User: The target is the DUF493 domain-containing protein from Fibrobacter sp., and the binder is a nanobody, numbered sequentially along the chain.
Target sequence: MTQQKKAQITYPCNWTYKIIGLNKKSMIDASQAILNHHSYSLKDSNSSKSGKYISLEINLIVQNEEQRNNIYKEFVQHESIKMVI
Starting nanobody sequence: DVQLVESGGGLVHPGGSLRLSCAASGRTFSTLAMGWFRQAPGKDREFVAAINKDGDLTYYADSVQGRFTISRDNDKNSVYLQMNSLKPEDTAVYYCAASDGLGKGMAQFPADYWGRGTQVTVSS

Structure prediction before any mutation:
Amino acid sequence: MTQQKKAQITYPCNWTYKIIGLNKKSMIDASQAILNHHSYSLKDSNSSKSGKYISLEINLIVQNEEQRNNIYKEFVQHESIKMVI
Amino acid sequence: DVQLVESGGGLVHPGGSLRLSCAASGRTFSTLAMGWFRQAPGKDREFVAAINKDGDLTYYADSVQGRFTISRDNDKNSVYLQMNSLKPEDTAVYYCAASDGLGKGMAQFPADYWGRGTQVTVSS
């Protein structure tokens, strides 16, 4: 039985979050609030299968695992964000 | 803790279909967002599909959109991946993943729970 090893990540590194929600403006505002001290890019991603949801792709350089995880948690907790991938 | 066990993998010819199942035990399944990831030899693990706790939000990687369908059955504590029109590029170990981030989060790192994987091989 082969168990897949967890990928080793060398920091700093380029990291991508995909956030999904219902309103593009509120999601952009959430990204700015969460990442206000960071340089990041934001672009549209494919919409959900229903066409109801909006998907945005956020890319930035993360300095360490703690920063990467904290950003993820802030997106997950934000009321404008329905899913983070 | 949640334990996830995948099944349904196998060898299939291009154009064929497979249905993967993931059975969850432990924590209440209905509070978890679920997803499928895959990893081909020598490549990073990549996102395939996700479904929220209520089942009304699904999301797919571009490479599988229109061919794969994620679904869940909260009564059976199971999530499924129906894979149609399979291609050699779909060959990978497929992993079931779960997150309890308010039923929303399905990041590969740090997904809260992972299965051991099931091999899917698409070959002529």
The structures and the direction of each binding change are computed predictions, and no measurement has confirmed them. Take the starting nanobody as the parent. Would Y59K + L102F + M106A + F109L be expected to raise or lower binding to the target?

Model: Lower it, most likely, and by a large margin. In the parent, Y59 in CDR2 lies against target K18, I20, S55 and I85 and hydrogen-bonds to S55. In CDR3, F109 covers target A7 and W15, M106 pairs with V84 backbone to backbone, and L102 only grazes V76. The mutant has no reliably predicted placement, so its new contacts can't be read. One likely problem is that K59 swaps an aromatic ring for a positive charge near target K18, but four edits came together and none can be blamed alone. The parent stays.

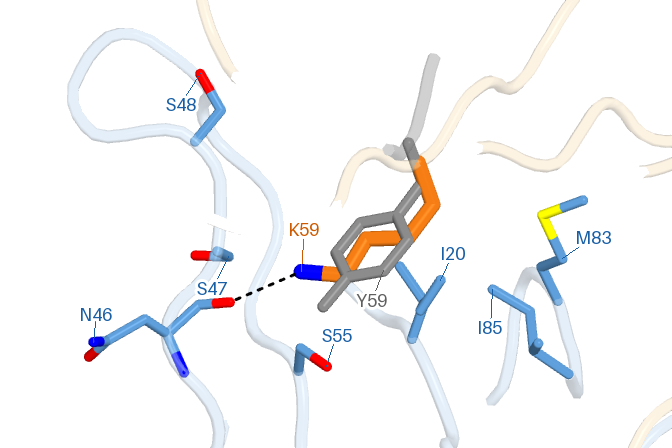
Y59K, with the old side chain in gray, the new one in orange and target residues including K18, I20, S55 and I85 in blue. These views use one predicted model apiece and draw its polar contacts as dashes; the text counts only contacts that most of the models share.

User: Next, L102G + P110M, both in CDR3. Does this mutant gain or lose affinity for the target?

Model: It gains affinity, by a large predicted margin, and becomes the parent. P110 merely brushed target R68 and N69, whereas M110 packs against N69 and Y72. G102 stays at the edge of V76, as L102 did. The binder also shifts: A107 gains a backbone pairing with V84 and contact with I85, and F109 reaches Y17 while leaving A7. L57 gives up I20. Methionine's long, flexible, hydrophobic side chain plausibly helps at 110, though the two edits aren't separated.

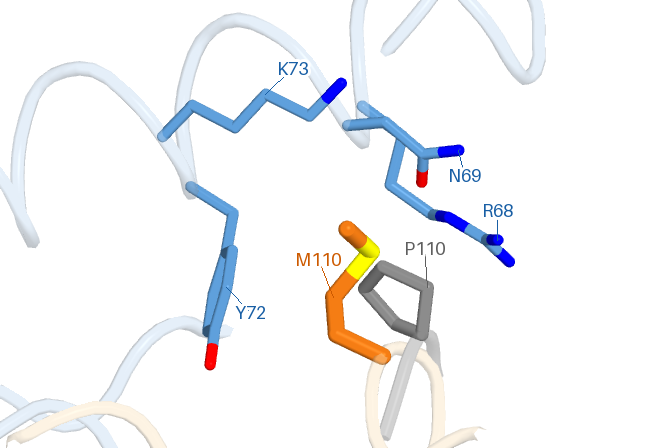
P110M, shown with target R68, N69, Y72 and K73.

User: What's the effect of D56E + F109Y on binding?

Model: Neutral, as predicted. E56 in CDR2 grazes target Y53 just as D56 did. At 109 in CDR3, the parent's F109 packs against W15, Y17, R68 and Y72; Y109 keeps all but Y17 and adds a hydrogen bond to W15. The backbone pairing between A107 and V84 disappears. Tyrosine keeps the aromatic ring and adds a hydroxyl, so gains and losses may roughly cancel. The parent is unchanged, with F109 still in place.

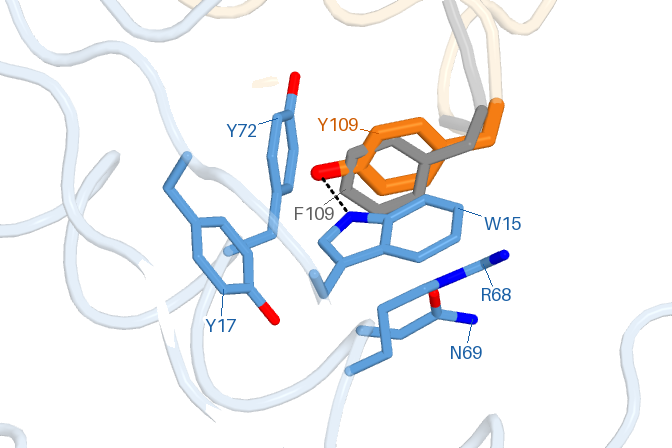
F109Y, shown with target W15, Y17, R68, N69 and Y72.

User: Does F109E + M110P reduce the binder's affinity for the target?

Model: Yes, the prediction is a large reduction. F109's broad contact with W15, Y17, R68 and Y72 shrinks to a light touch on A7 and R68. P110 has no steady target contact, where M110 had packed against N69 and Y72. A107 loses its backbone pairing with V84 too. A charged glutamate probably can't replace an aromatic ring here, even with the positive charge of R68 nearby. The parent is kept, and the two edits' shares of the loss remain unknown.

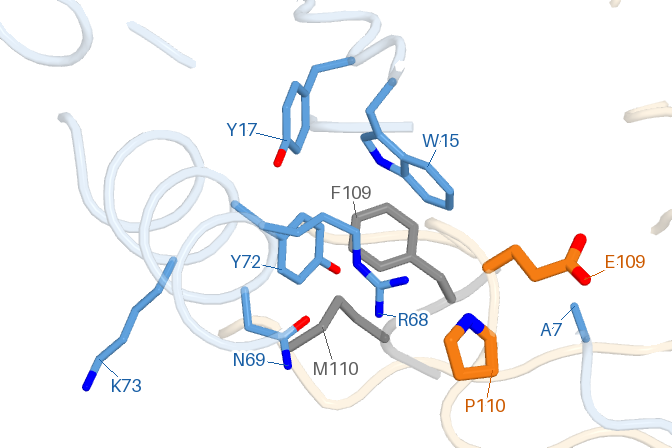
F109E + M110P, shown with target residues including W15, Y17, R68, N69 and Y72.

User: Would A50P + D56N + A107P + F109S be expected to raise or lower binding?

Model: Lower it, most likely, and strongly. The model finds no dependable placement for this mutant. The parent has A50 in CDR2 against target M83, D56 near Y53, and A107 in CDR3 touching Y72 and I85 while pairing with V84 through the backbone. F109 supplies the wide aromatic contact described before. Serine is much smaller than phenylalanine and polar, so it would likely cover less of that patch, but the prolines may matter as much. The parent remains.

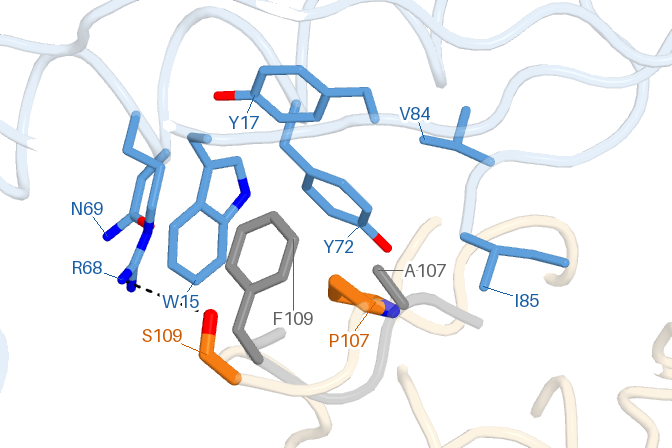
A107P + F109S, shown with target residues including W15, Y72, V84 and I85.

User: Now N52S + L57Q + Y59F + G101P. Does it gain or lose affinity?

Model: It loses affinity, with a large predicted drop. Three edits are in CDR2. S52 still only skims target M83. L57 had packed against Y53, K82 and M83; Q57 keeps just a hydrogen bond to Y53. Y59 had contacted K18, I20 and S55 and bonded to S47 and S55, while F59 turns to I20, Y53, K82 and M83 without those bonds. In CDR3, P101 packs against Y72, which G101 did not. A50 loses M83, and Q65 loses K49. Phenylalanine lacks tyrosine's hydroxyl, a plausible part of the loss, but not one this mutant isolates. The parent stands.

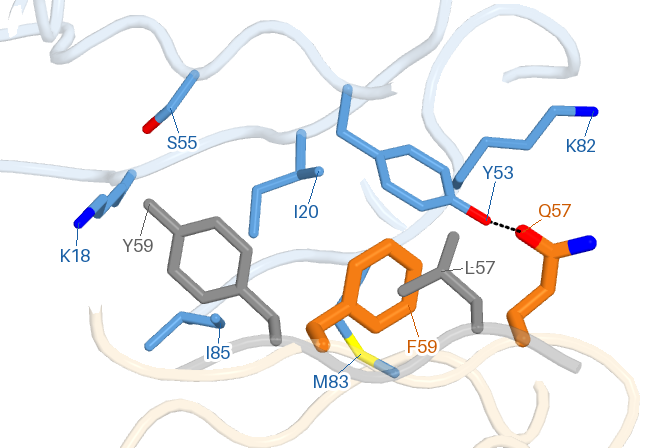
L57Q + Y59F, shown with target residues including K18, I20, Y53, S55 and M83.

User: What's the effect of Y59S + M106N + F109I?

Model: Negative, and the predicted loss is large. No trustworthy placement emerges. The parent uses Y59 on K18, I20 and S55, with hydrogen bonds to S47 and S55, and F109 on W15, Y17, R68 and Y72. M106 hydrogen-bonds through its own backbone to Y72 and V84, so its side chain isn't what makes those bonds. Serine and isoleucine both lack an aromatic ring, which may leave two contact areas poorly filled. The parent doesn't change.

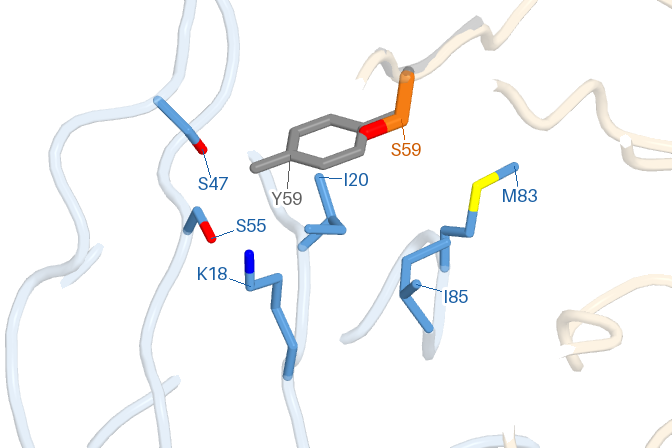
Y59S laid onto the parent's pose, with target residues including K18, I20, S47 and S55.

User: Does L57M + S99D + G101L + F109Y reduce the binder's affinity?

Model: No, it is predicted to raise it, plainly, and this mutant becomes the parent. M57 in CDR2 keeps K82 and M83 but drops Y53. In CDR3, D99 hydrogen-bonds to Y72, which S99 barely met, and L101 packs against Y72 and K73, where G101 only neared V76. Y109 bonds to W15 and keeps W15, R68 and Y72, without Y17. Contacts from A50 to M83 and Q65 to K49 are lost, as is the A107–V84 backbone pairing. The added contacts on Y72 may outweigh those losses. F109Y looked neutral beside D56E, but that doesn't settle its share here.

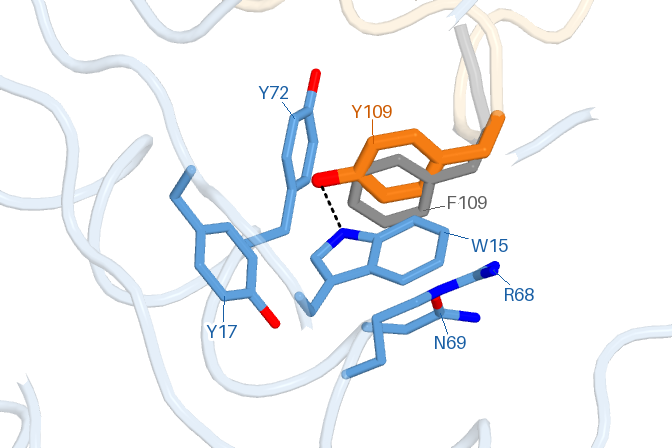
F109Y, shown with target W15, Y17, R68, N69 and Y72.

User: From this new parent, would A50W + K104Q + A107Y + M110F raise or lower binding?

Model: Lower it, most likely, by a lot. The mutant's placement can't be predicted with confidence. In the parent, the K104 side chain in CDR3 hydrogen-bonds to the backbones of V76, H78 and I81 and packs against V76 and K82, while its backbone pairs with V84. A50 grazes M83 and I85, A107 touches Y72, and M110 covers N69 and Y72. Glutamine is shorter than lysine and uncharged, so it may not maintain K104's network. The three bulky aromatic replacements could also contribute. The parent holds.

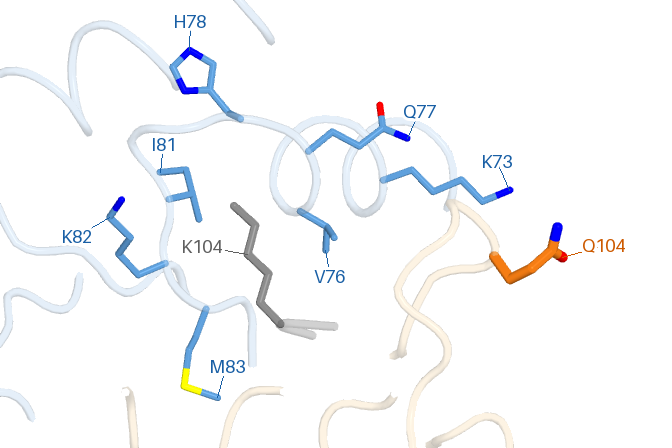
K104Q laid onto the parent's pose, with target residues including V76, H78, I81 and K82.

User: Does T58V + A107G gain or lose affinity?

Model: It loses affinity, a plain predicted drop. V58 in CDR2 still grazes Y53 but no longer M83. In CDR3, G107 gives up A107's packing on Y72 and makes a backbone hydrogen bond to it instead. Y109 loses its bond to W15 and its contact with R68, and D62 leaves S47. A50 regains M83 and Y59 gains a bond to K18, evidently not enough to compensate in the prediction. Glycine has no side chain to pack with, a possible reason at 107. The parent is retained.

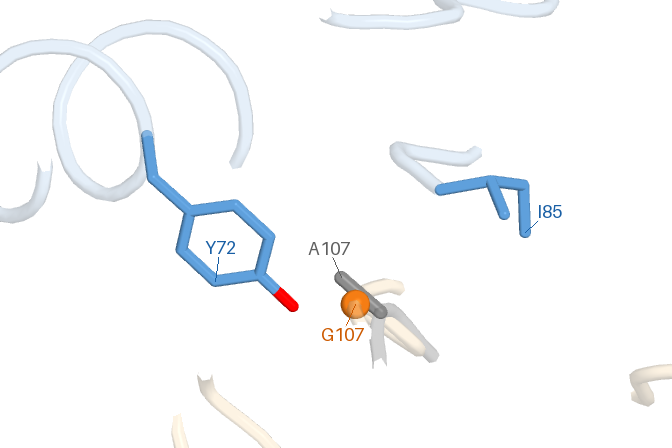
A107G, shown with target Y72 and I85.

User: What's the effect of Y59G + Y109G?

Model: Negative, with a large predicted loss. Y59 had packed against K18, I20, Y53 and I85 and bonded to S47; G59 only skims I20 and I85. Y109 had packed against W15, R68 and Y72 and bonded to W15; G109 holds no steady contact. M57 also loses M83, and D62 loses S47. Removing two large aromatic side chains likely strips away much of the contact, though their separate costs aren't known. The parent stays in place.

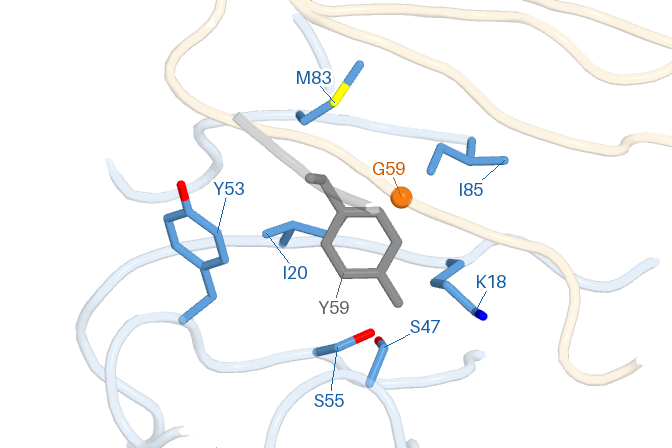
Y59G, shown with target residues including K18, I20, S47, Y53 and I85.

User: Does Y59W + K104P reduce the binder's affinity?

Model: Yes, and the expected reduction is large. The model can't place this mutant reliably. Tryptophan keeps an aromatic ring at 59 but is bulkier than tyrosine and lacks its hydroxyl. At 104, proline removes the charged side chain that bonded to the backbones of V76, H78 and I81, a likely source of trouble. With both edits present, W59 can't be judged by itself. The parent carries on.

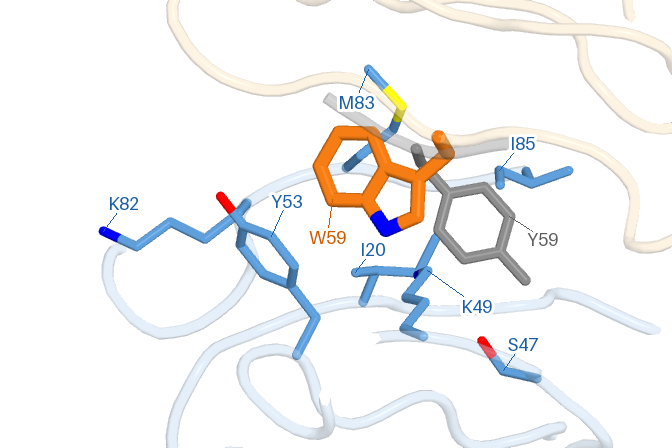
Y59W, shown with target residues including I20, S47, Y53, M83 and I85.

User: Would K53R + L101N + A111V be expected to raise or lower binding?

Model: Raise it, most likely, by a plain margin, so this mutant is the new parent. The contacts don't explain why. N101 in CDR3 still packs against Y72 but gives up L101's contact with K73. Position 53 in CDR2 and position 111 in CDR3 have no steady target contact before or after. The benefit can't be assigned to any one edit.

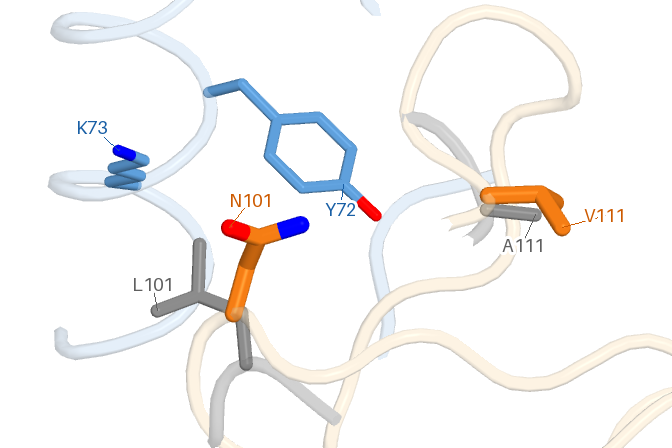
L101N + A111V, shown with target Y72 and K73.

User: Does Y59T + K104P + G105A gain or lose affinity?

Model: It loses affinity, by a large predicted margin, and no firm placement is found. In this parent, Y59 packs against I20 and I85, K104 has the same bonding network as before, and G105 sits lightly near Y72, V76 and V84. Losing lysine's charged side chain again offers a reasonable explanation, while T59 also lacks an aromatic ring. The mutant doesn't separate them. The parent is unchanged.

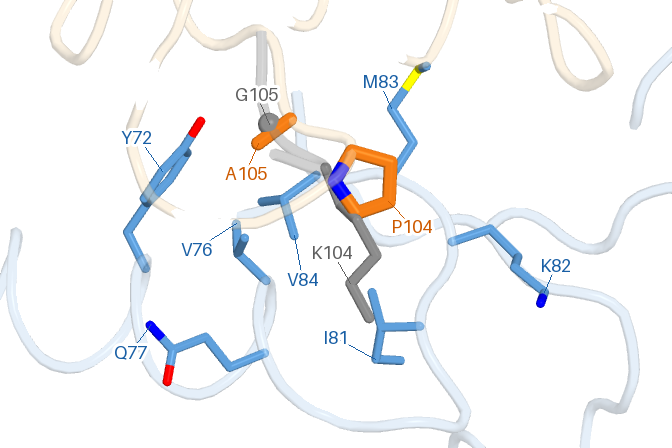
K104P + G105A, shown with target residues including V76, I81, K82 and V84.

User: What's the effect of Y59R + G102P + G105E + Y109N?

Model: Negative, again with a large predicted loss and no dependable placement. The parent's Y59 covers I20 and I85, and Y109 packs against W15, R68 and Y72 while bonding to W15. G102 and G105 make only light contacts, G102 with V76. Arginine and asparagine both replace aromatic rings with polar side chains, a likely handicap, but the edits at the two glycines may add to it. The parent is kept.

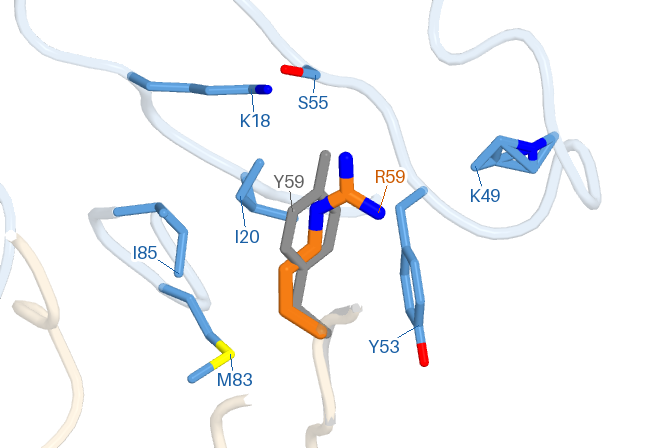
Y59R laid onto the parent's pose, with target residues including K18, I20, Y53 and I85.

User: Does T58D + G105N + Y109H reduce the binder's affinity?

Model: Yes, a plain reduction is predicted. H109 keeps W15 but loses the hydrogen bond to it and the packing on R68 and Y72. D58 no longer grazes M83, and N105 no longer nears Y72. Contacts to Y72 from D99, N101 and the M106 backbone also vanish. Y59 gains a bond to S55, and A107 regains V84 and I85. Histidine is aromatic but smaller than tyrosine, which may explain its narrower contact. The parent stays.

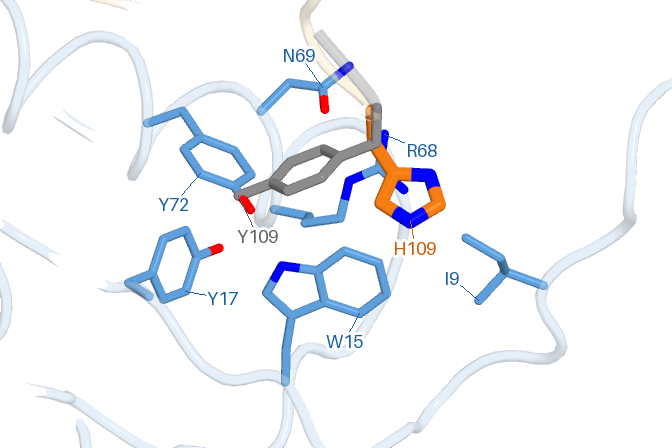
Y109H, shown with target residues including W15, Y17, R68 and Y72.

User: Which design is best overall, and what does this target want from a binder?

Model: The best is the K53R + L101N + A111V mutant, with the earlier gains it inherited. It is predicted to bind far better than the starting nanobody.
Final nanobody sequence: DVQLVESGGGLVHPGGSLRLSCAASGRTFSTLAMGWFRQAPGKDREFVAAINRDGDMTYYADSVQGRFTISRDNDKNSVYLQMNSLKPEDTAVYYCAADDNGGKGMAQYMVDYWGRGTQVTVSS

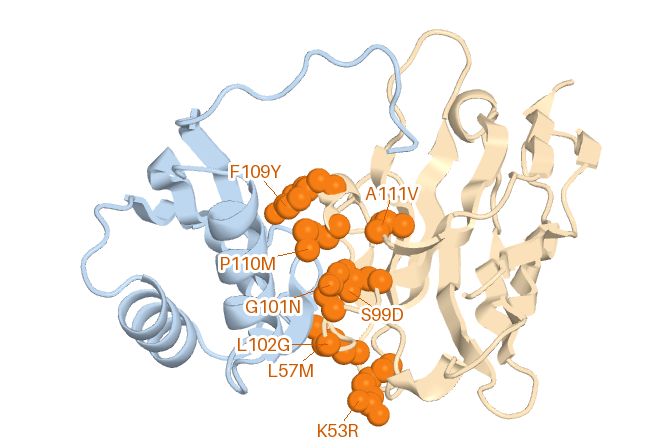
The whole final complex, with the target in pale blue, the binder in pale orange and the side chains changed from the start as orange spheres.

The predictions favor a large aromatic side chain at 109, facing W15, R68 and Y72. Phenylalanine and tyrosine both serve; mutants with leucine, isoleucine, serine, glycine, asparagine, glutamate or histidine there all lose. They also favor keeping Y59 near I20 and I85: all seven replacements tried, even phenylalanine and tryptophan, occur in strongly losing mutants. Other edits were always present, so neither position's exact cost is known.

K104 should stay, since its long, charged side chain bonds to the backbones of V76, H78 and I81; glutamine and proline appear only in losing mutants. M110 suits N69 and Y72, and a flexible hydrophobic residue, leucine or methionine, suits 57. D99 and N101 add contacts to Y72. Small alanines at 50 and 107 look safest, while M106 contributes backbone bonds. Avoid proline at 104, 107 and 110, and polar or charged replacements at 59, with the caution that no single edit was tested alone.